Sequence variation in a minibinder against an antitoxin SocA-like Panacea domain

The target was the antitoxin SocA-like Panacea domain-containing protein from Methanobrevibacter.

Target sequence: MDFNKEKFKMVLQYIIYKCGIKNTVGRTVLHKLLYFSDFNYFELYNKSLTNECYRKLARGPVPVHFESVVEELIDEKKISLKNRRLPCGKLMNRYFSLEKPEIDLKEDELAVIDEVIKDLSHMNGKMIGEYSLKDMPVKQAHDNGSIDYNLVFSRSLQYSKRTDD

Starting binder sequence: SRRRRNPNDTPEERREKREFLILLQHQLAMLLAMLRDGDGDGEMPKADRELAEHLQERIQERADELQ

Backbone model:
């Protein structure tokens, strides 16, 4: 697997920047926005955006390099993270964009990411997690297993980004 | 030292800088709202104060670039 860390860092920073005016986008939502960006791009263009590996956990796909990349962006002073334990015991986290990202993403890459943000960033972590678990690549993965990109070509109409022609 | 505005910015570049300044201000407001919703009338935790100061520094730098 040829994970593109620099592309993944750029995409993650871009999503944090674009979602910065929303107060609902935490770790779980970011995980799923990354998943759908990668998998929708692969479905549409039959090539990888970041080639990140996603694992199926209880609340859906999780990018395996997320935490290390977040640490790098924090060390570079491009983002900051605020964590807060709520009275119910849940951990709330928010990611703050500290720099305007240098956008070295192609027009087709940005179009896919922007559509994912538009369609899904209003959901909270529970909602987007449940939504992602019904997507064919995640549905077919073994618990704690890697999620197969090629299963985007078996998506139901609700999830598929391809048009007939 | 004070940052000088860049007189060579195109209108689009100035618009982008202004949009980012607004984002930084919104993020500071969000942070402060999160702190108010927390249980505490005490001194702001050190990590939260440092983030607020950092955001304020970024805000000032971007504002100076637009002046």
């Amino acid at each position: 697997m040829d994970f593109n860390k620099e592309k993944f860092k750029m995409v993650l920073q871009y999503i944090i920047y674009k979602c910065g005016i929303k107060n609902t986008v935490g770790r779980t939502v970011l995980h799923k926005l990354l998943y759908f960006s990668d998998f929708n791009y692969f479905e549409l263009y039959n090539k990888s955006l970041t080639n990140e590996c996603y694992r199926k956990l209880a609340r859906g796909p999780v990018p395996v390099h997320f935490e290390s990349v977040v640490e790098e962006l924090i060390d570079e002073k491009k983002i900051s993270l605020k964590n807060r334990r709520l009275p119910c015991g849940k951990l709330m986290n928010r990611y703050f964009s500290l720099e305007k990202p240098e956008i070295d993403l192609k027009e087709d890459e940005l179009a896919v990411i922007d559509e994912v943000i538009k369609d899904l960033s209003h959901m909270n972590g529970k909602m987007i997690g449940e939504y992602s678990l019904k997507d064919m690549p995640v549905k077919q993965a073994h618990d704690n297993g890697s999620i197969d990109y090629n299963l985007v070509f078996s998506r139901s109409l609700q999830y598929s980004k391809r048009t007939d022609d | 030292s004070r940052r000088r505005r860049n007189p060579n910015d195109t209108p689009e570049e100035r618009r982008e800088k202004r949009e980012f300044l607004i984002l930084l201000q919104h993020q500071l407001a969000m942070l402060l709202a999160m702190l108010r919703d927390g249980d505490g009338d005490g001194e702001m935790p050190k990590a939260d104060r440092e983030l607020a100061e950092h955001l304020q520094e970024r805000i000032q730098e971007r504002a100076d670039e637009l002046q």

All structures and effects on binding described here were inferred by computation, not observed.

The first design asked what would follow were the binder to take on D37->E, and the prediction was essentially no change in binding. The mutation lengthened an acidic side chain in the first helix while keeping its charge. Neither version could be placed reliably on the target, so no contacts could be compared, and the starting sequence remained the baseline.

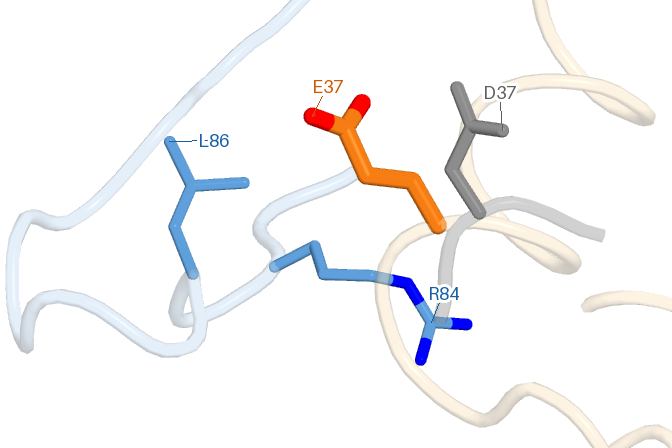
D37->E near target R84 and L86, with the old side chain in gray, the new one in orange and target residues in blue. Only one of the repeated predictions is pictured each time, with dashes for its possible hydrogen bonds; the description keeps to bonds found in a majority of the models.

Carrying F20->Y + M30->L, the binder was predicted to bind worse than the baseline. Both mutations lay in the first helix, one adding a hydroxyl to an aromatic ring and the other replacing a flexible side chain with a branched one. With no dependable model of either complex, the decline had no structural explanation, and the pair was dropped.

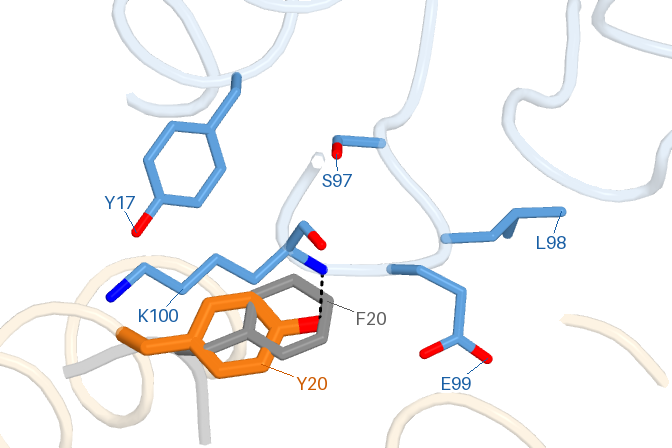
F20->Y with target Y17, S97, L98, E99 and K100.

Under H26->M + G38->E, computed affinity for the target went up sharply. The binder now adopted a well-defined position, with M26 resting against target I21 and, further along the first helix, E38 forming salt bridges with target K82 and R84 while packing against the latter. Methionine offered a nonpolar partner for isoleucine, and glutamate supplied a complementary charge and a greater helix propensity than glycine. Either mutation or both could have produced the gain, and they entered the baseline together.

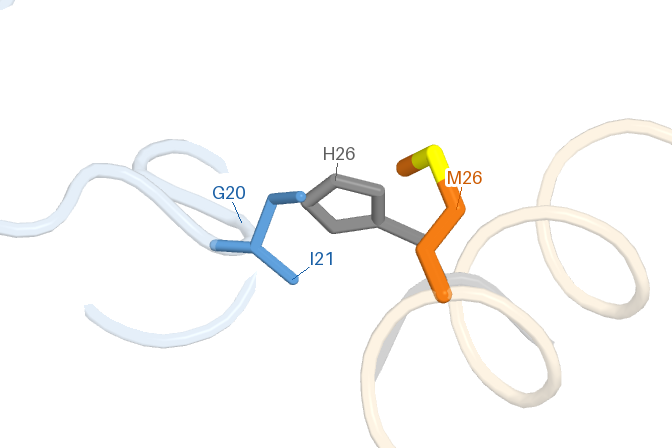
H26->M beside target G20 and I21.

Were the binder to take on Q27->T, the models indicated, the result would be a large loss of binding. Q27, in the first helix, had lain against target F96 and S97 and formed a hydrogen bond to the S97 backbone. Threonine was probably too short to reproduce these interactions, and the design, which had no reliable placement, was set aside.

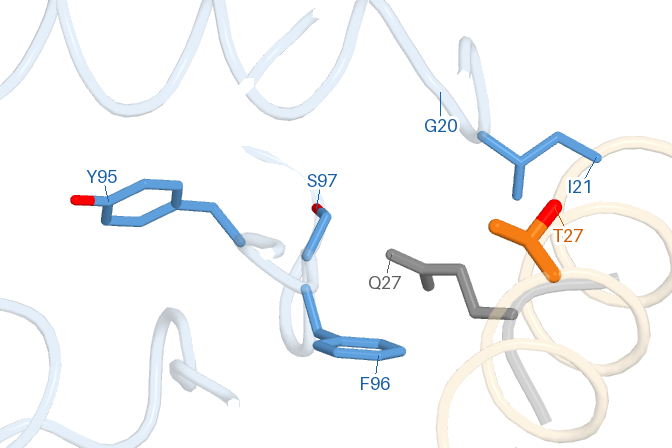
Q27->T laid over the earlier design's pose, with target I21, Y95, F96 and S97.

With L23->K + L51->F, the binder was expected to bind far worse than the baseline. L23 in the first helix had contacted target Y17 and G20, while L51 in the second had met target F96. Lysine may have brought charge into a nonpolar contact, and phenylalanine may have crowded the target's ring, but their effects could not be separated. The complex became uncertain, and neither mutation was kept.

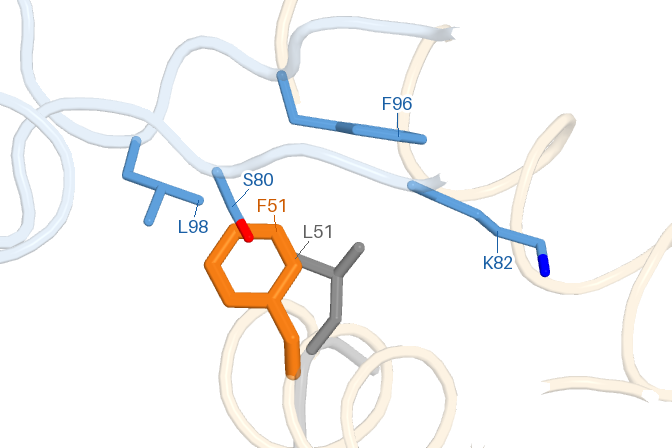
L51->F superimposed on the earlier design's pose, with target S80, K82, F96 and L98.

Under D39->N, predicted affinity rose. Neither the aspartate nor the asparagine, at the end of the first helix, made a persistent contact with the target, so the contacts did not explain the improvement. Removing a negative charge beside binder D37 and E38 might have eased local repulsion. N39 was carried into the baseline.

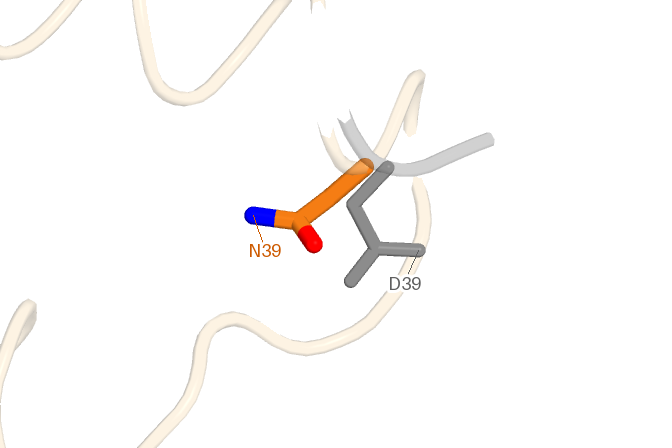
D39->N, with no target residue near enough to be drawn.

Were the binder to adopt Q27->L, the computed result would be a steep loss of binding. Leucine offered nonpolar surface for target F96, but its side chain could not replace the hydrogen bond from glutamine to the backbone of target S97. As with threonine, no trustworthy arrangement emerged, suggesting that the position needed a polar group as well as reach. Q27 was retained.

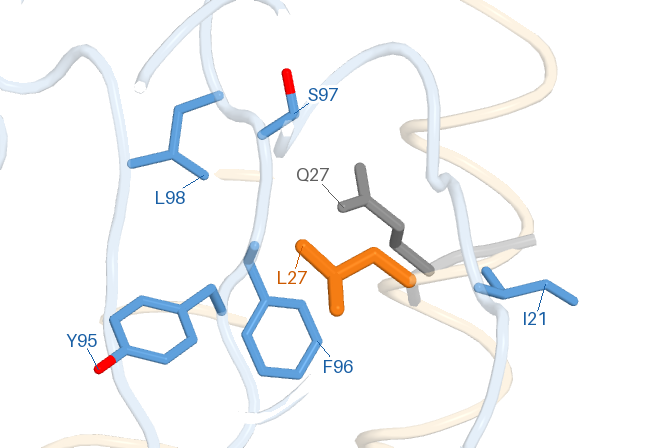
Q27->L laid over the earlier design's pose, with target I21, F96, S97 and L98.

Carrying L35->D, the binder was modelled as binding much like the baseline. L35, in the first helix, had only grazed target K82, and the aspartate formed no lasting contact despite its complementary charge. Binder M34 also lost its packing against target R94, at no evident net cost. Leucine thus appeared dispensable here, but the mutation offered no advantage and was not adopted.

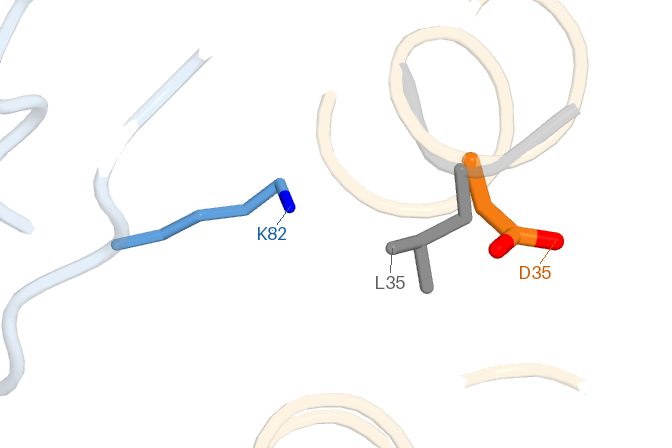
L35->D beside target K82.

Under L51->P, modelled affinity fell sharply, and the binder no longer had a clear position on the target. The mutation removed the leucine that had packed against target F96. Because proline lacks a backbone amide hydrogen, it may also have disrupted the second helix. The baseline kept L51.

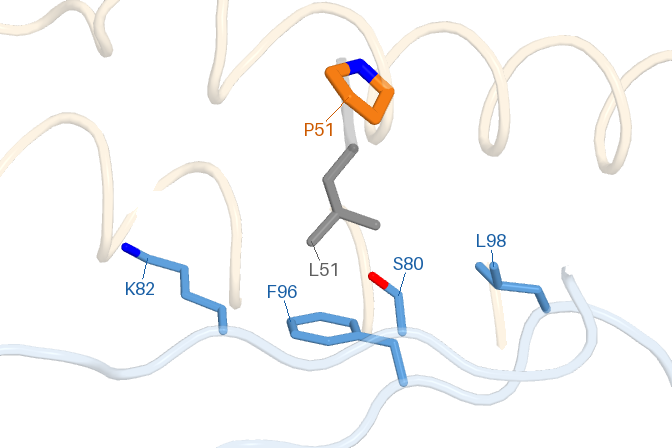
L51->P superimposed on the earlier design's pose, with target S80, K82, F96 and L98.

Were the binder to take on F20->G, the expected result would be a large loss of binding. The ring of F20 had spanned target Y17, L98, E99 and K100, bridging a helix and a loop. Glycine left nothing to cover that surface and probably loosened the binder's first helix too. The design could not be positioned with confidence and was discarded.

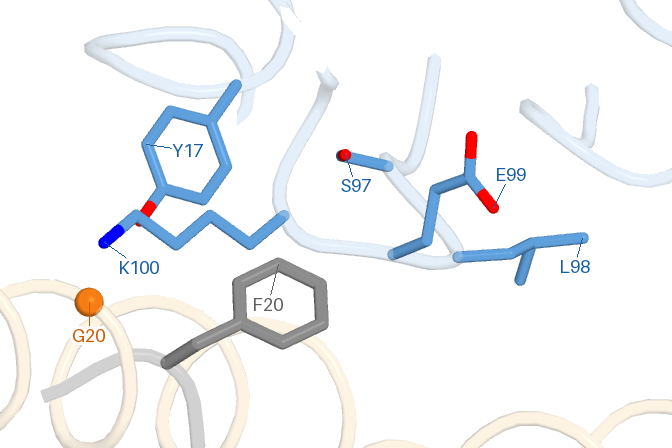
F20->G with target Y17, S97, L98, E99 and K100.

Bearing E38->K + D48->T, the binder was predicted to bind far more weakly than the baseline. E38 and D48, one from each helix, had both formed salt bridges with target K82, and D48 had also packed against it. Reversing one charge and removing the other plausibly turned attraction into repulsion, although the share of each mutation was unknown. No well-defined complex remained, and both acids were kept.

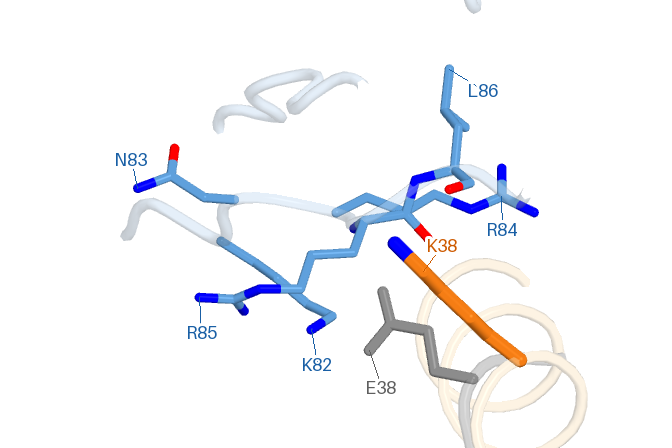
E38->K laid over the earlier design's pose, with target K82, N83, R84, R85 and L86.

Under Q27->F + D37->S, computed affinity dropped steeply, and the binder's placement became unreliable. Phenylalanine put a bulky ring where glutamine had hydrogen-bonded to target S97, while serine lacked the charge for the salt bridge between binder D37 and target R84. The earlier results at position 27 suggested that the first mutation could have sufficed, leaving the importance of D37 unresolved. Neither was carried forward.

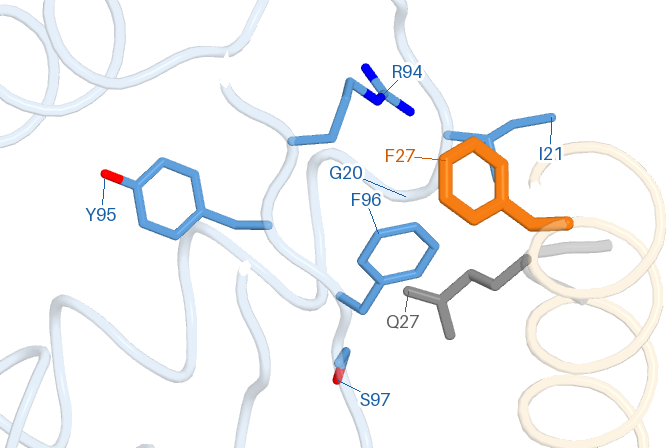
Q27->F superimposed on the earlier design's pose, with target I21, R94, F96 and S97.

Were the binder to acquire L24->Y, the predicted result would be a severe loss of binding. L24, in the first helix, had made only glancing contact with target S97 and L98, too little to account for the effect. The larger tyrosine may have crowded the target or disturbed the binder's own packing, but the modelled complex was too uncertain to tell. The baseline was unchanged.

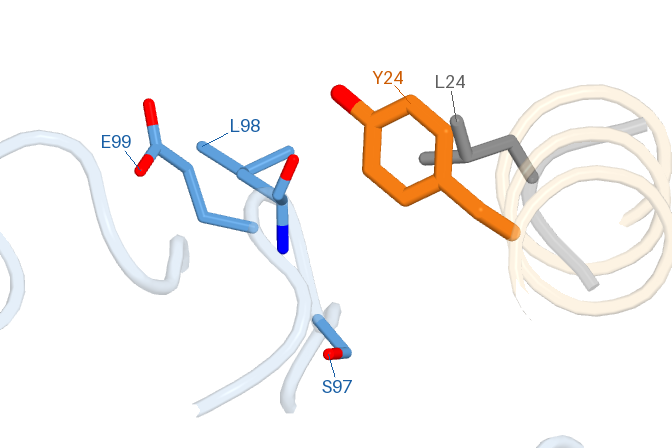
L24->Y laid over the earlier design's pose, with target S97, L98 and E99.

Carrying L23->Y, the binder was computed to bind far worse than the baseline. Where leucine had met target Y17 and G20, tyrosine packed against target Y17 and S97 and gained a hydrogen bond to the Y17 backbone. Elsewhere, however, binder F20, M30 and L55 lost their packing against target L98, R94 and F96, respectively. The larger ring seemed to have won its local contacts by shifting the wider interface, and the mutation was rejected.

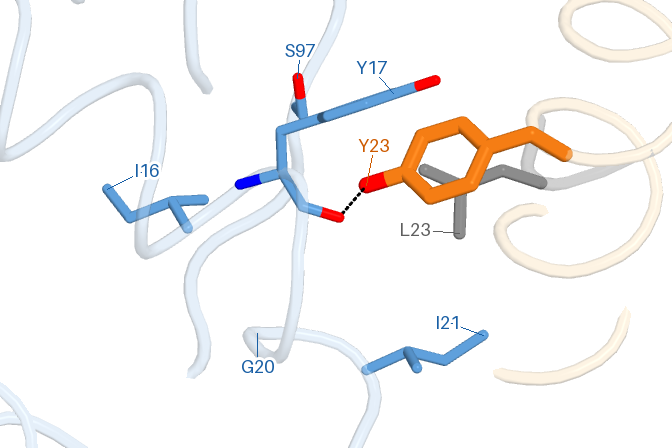
L23->Y among target I16, Y17, G20, I21 and S97.

Under L35->V, predicted affinity went up. Valine, like leucine, only brushed target K82, so the contacts at this position gave no reason for the gain. Shortening the side chain was unlikely to be the whole explanation, since aspartate had made little difference. V35 joined the baseline.

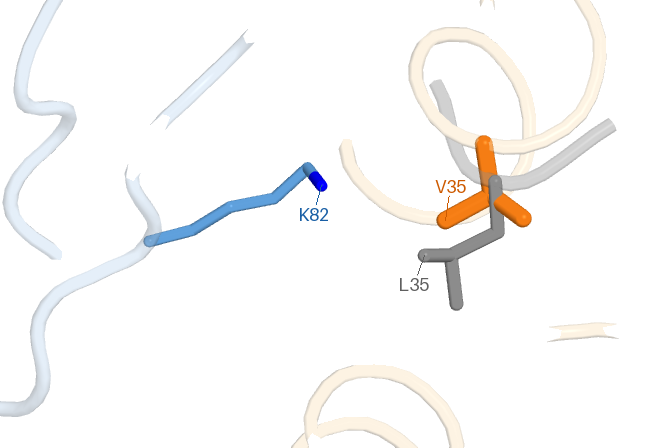
L35->V beside target K82.

Were the binder to take on M34->L + E38->L, the modelled result would be a large loss of binding. M34, in the first helix, had fitted against target K82, R84 and F96. E38 had formed a salt bridge with target K82, packed along R84 and R85, and hydrogen-bonded to the R85 backbone. Leucine could make neither polar interaction at position 38 and may have fitted less well than flexible methionine at position 34, though neither effect was isolated. The design lacked a dependable placement and was not retained.

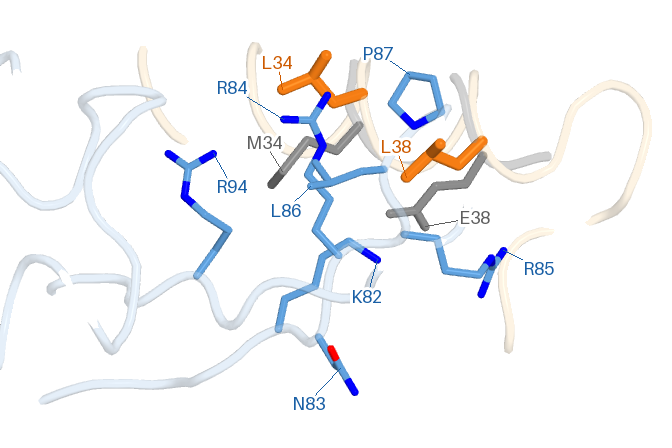
M34->L + E38->L superimposed on the earlier design's pose, with target K82, R84, R85 and R94.

The best design overall carried H26->M + L35->V + G38->E + D39->N. It had a confidently modelled interface and was predicted to bind far better than the starting sequence.

Final binder sequence: SRRRRNPNDTPEERREKREFLILLQMQLAMLLAMVRDENGDGEMPKADRELAEHLQERIQERADELQ

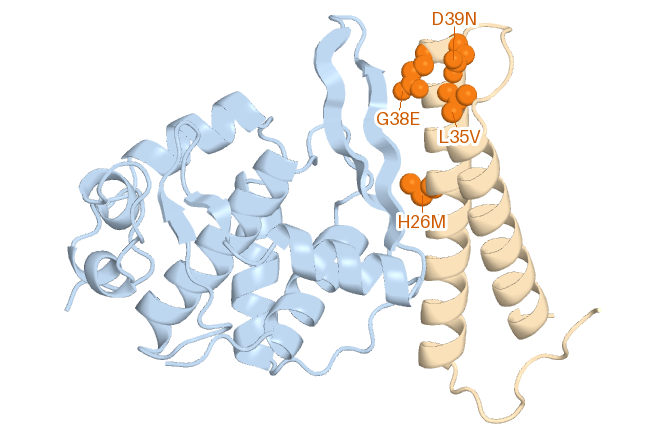
The whole final complex, with the target in pale blue, the binder in pale orange and the side chains that differ from the start as orange spheres.

Taken together, the predictions favored a binder that laid a nonpolar face over target F96 and its surroundings. Binder M30, L31, M34, L51 and L55 gathered around that ring, M26 and M30 covered target I21, and F20 and L23 met target Y17. Within this face, the preferred side chains were phenylalanine at position 20, leucine at 23, 24 and 51, and glutamine at 27, whose amide reached the backbone of target S97.

The models also favored acids opposite the target's basic residues, with binder E38 and D48 at K82, D37 at R84 and E16 at K100, although no design removed any of these charges on its own. Binder H54 and R58 added contacts at target K77, with R58 also reaching L98. Valine at 35 and asparagine at 39 were preferred despite little or no direct contact. The predictions argued against tyrosine at 23 or 24, glycine at 20, proline at 51, every tested replacement of Q27, and combinations that stripped negative charge from around target K82.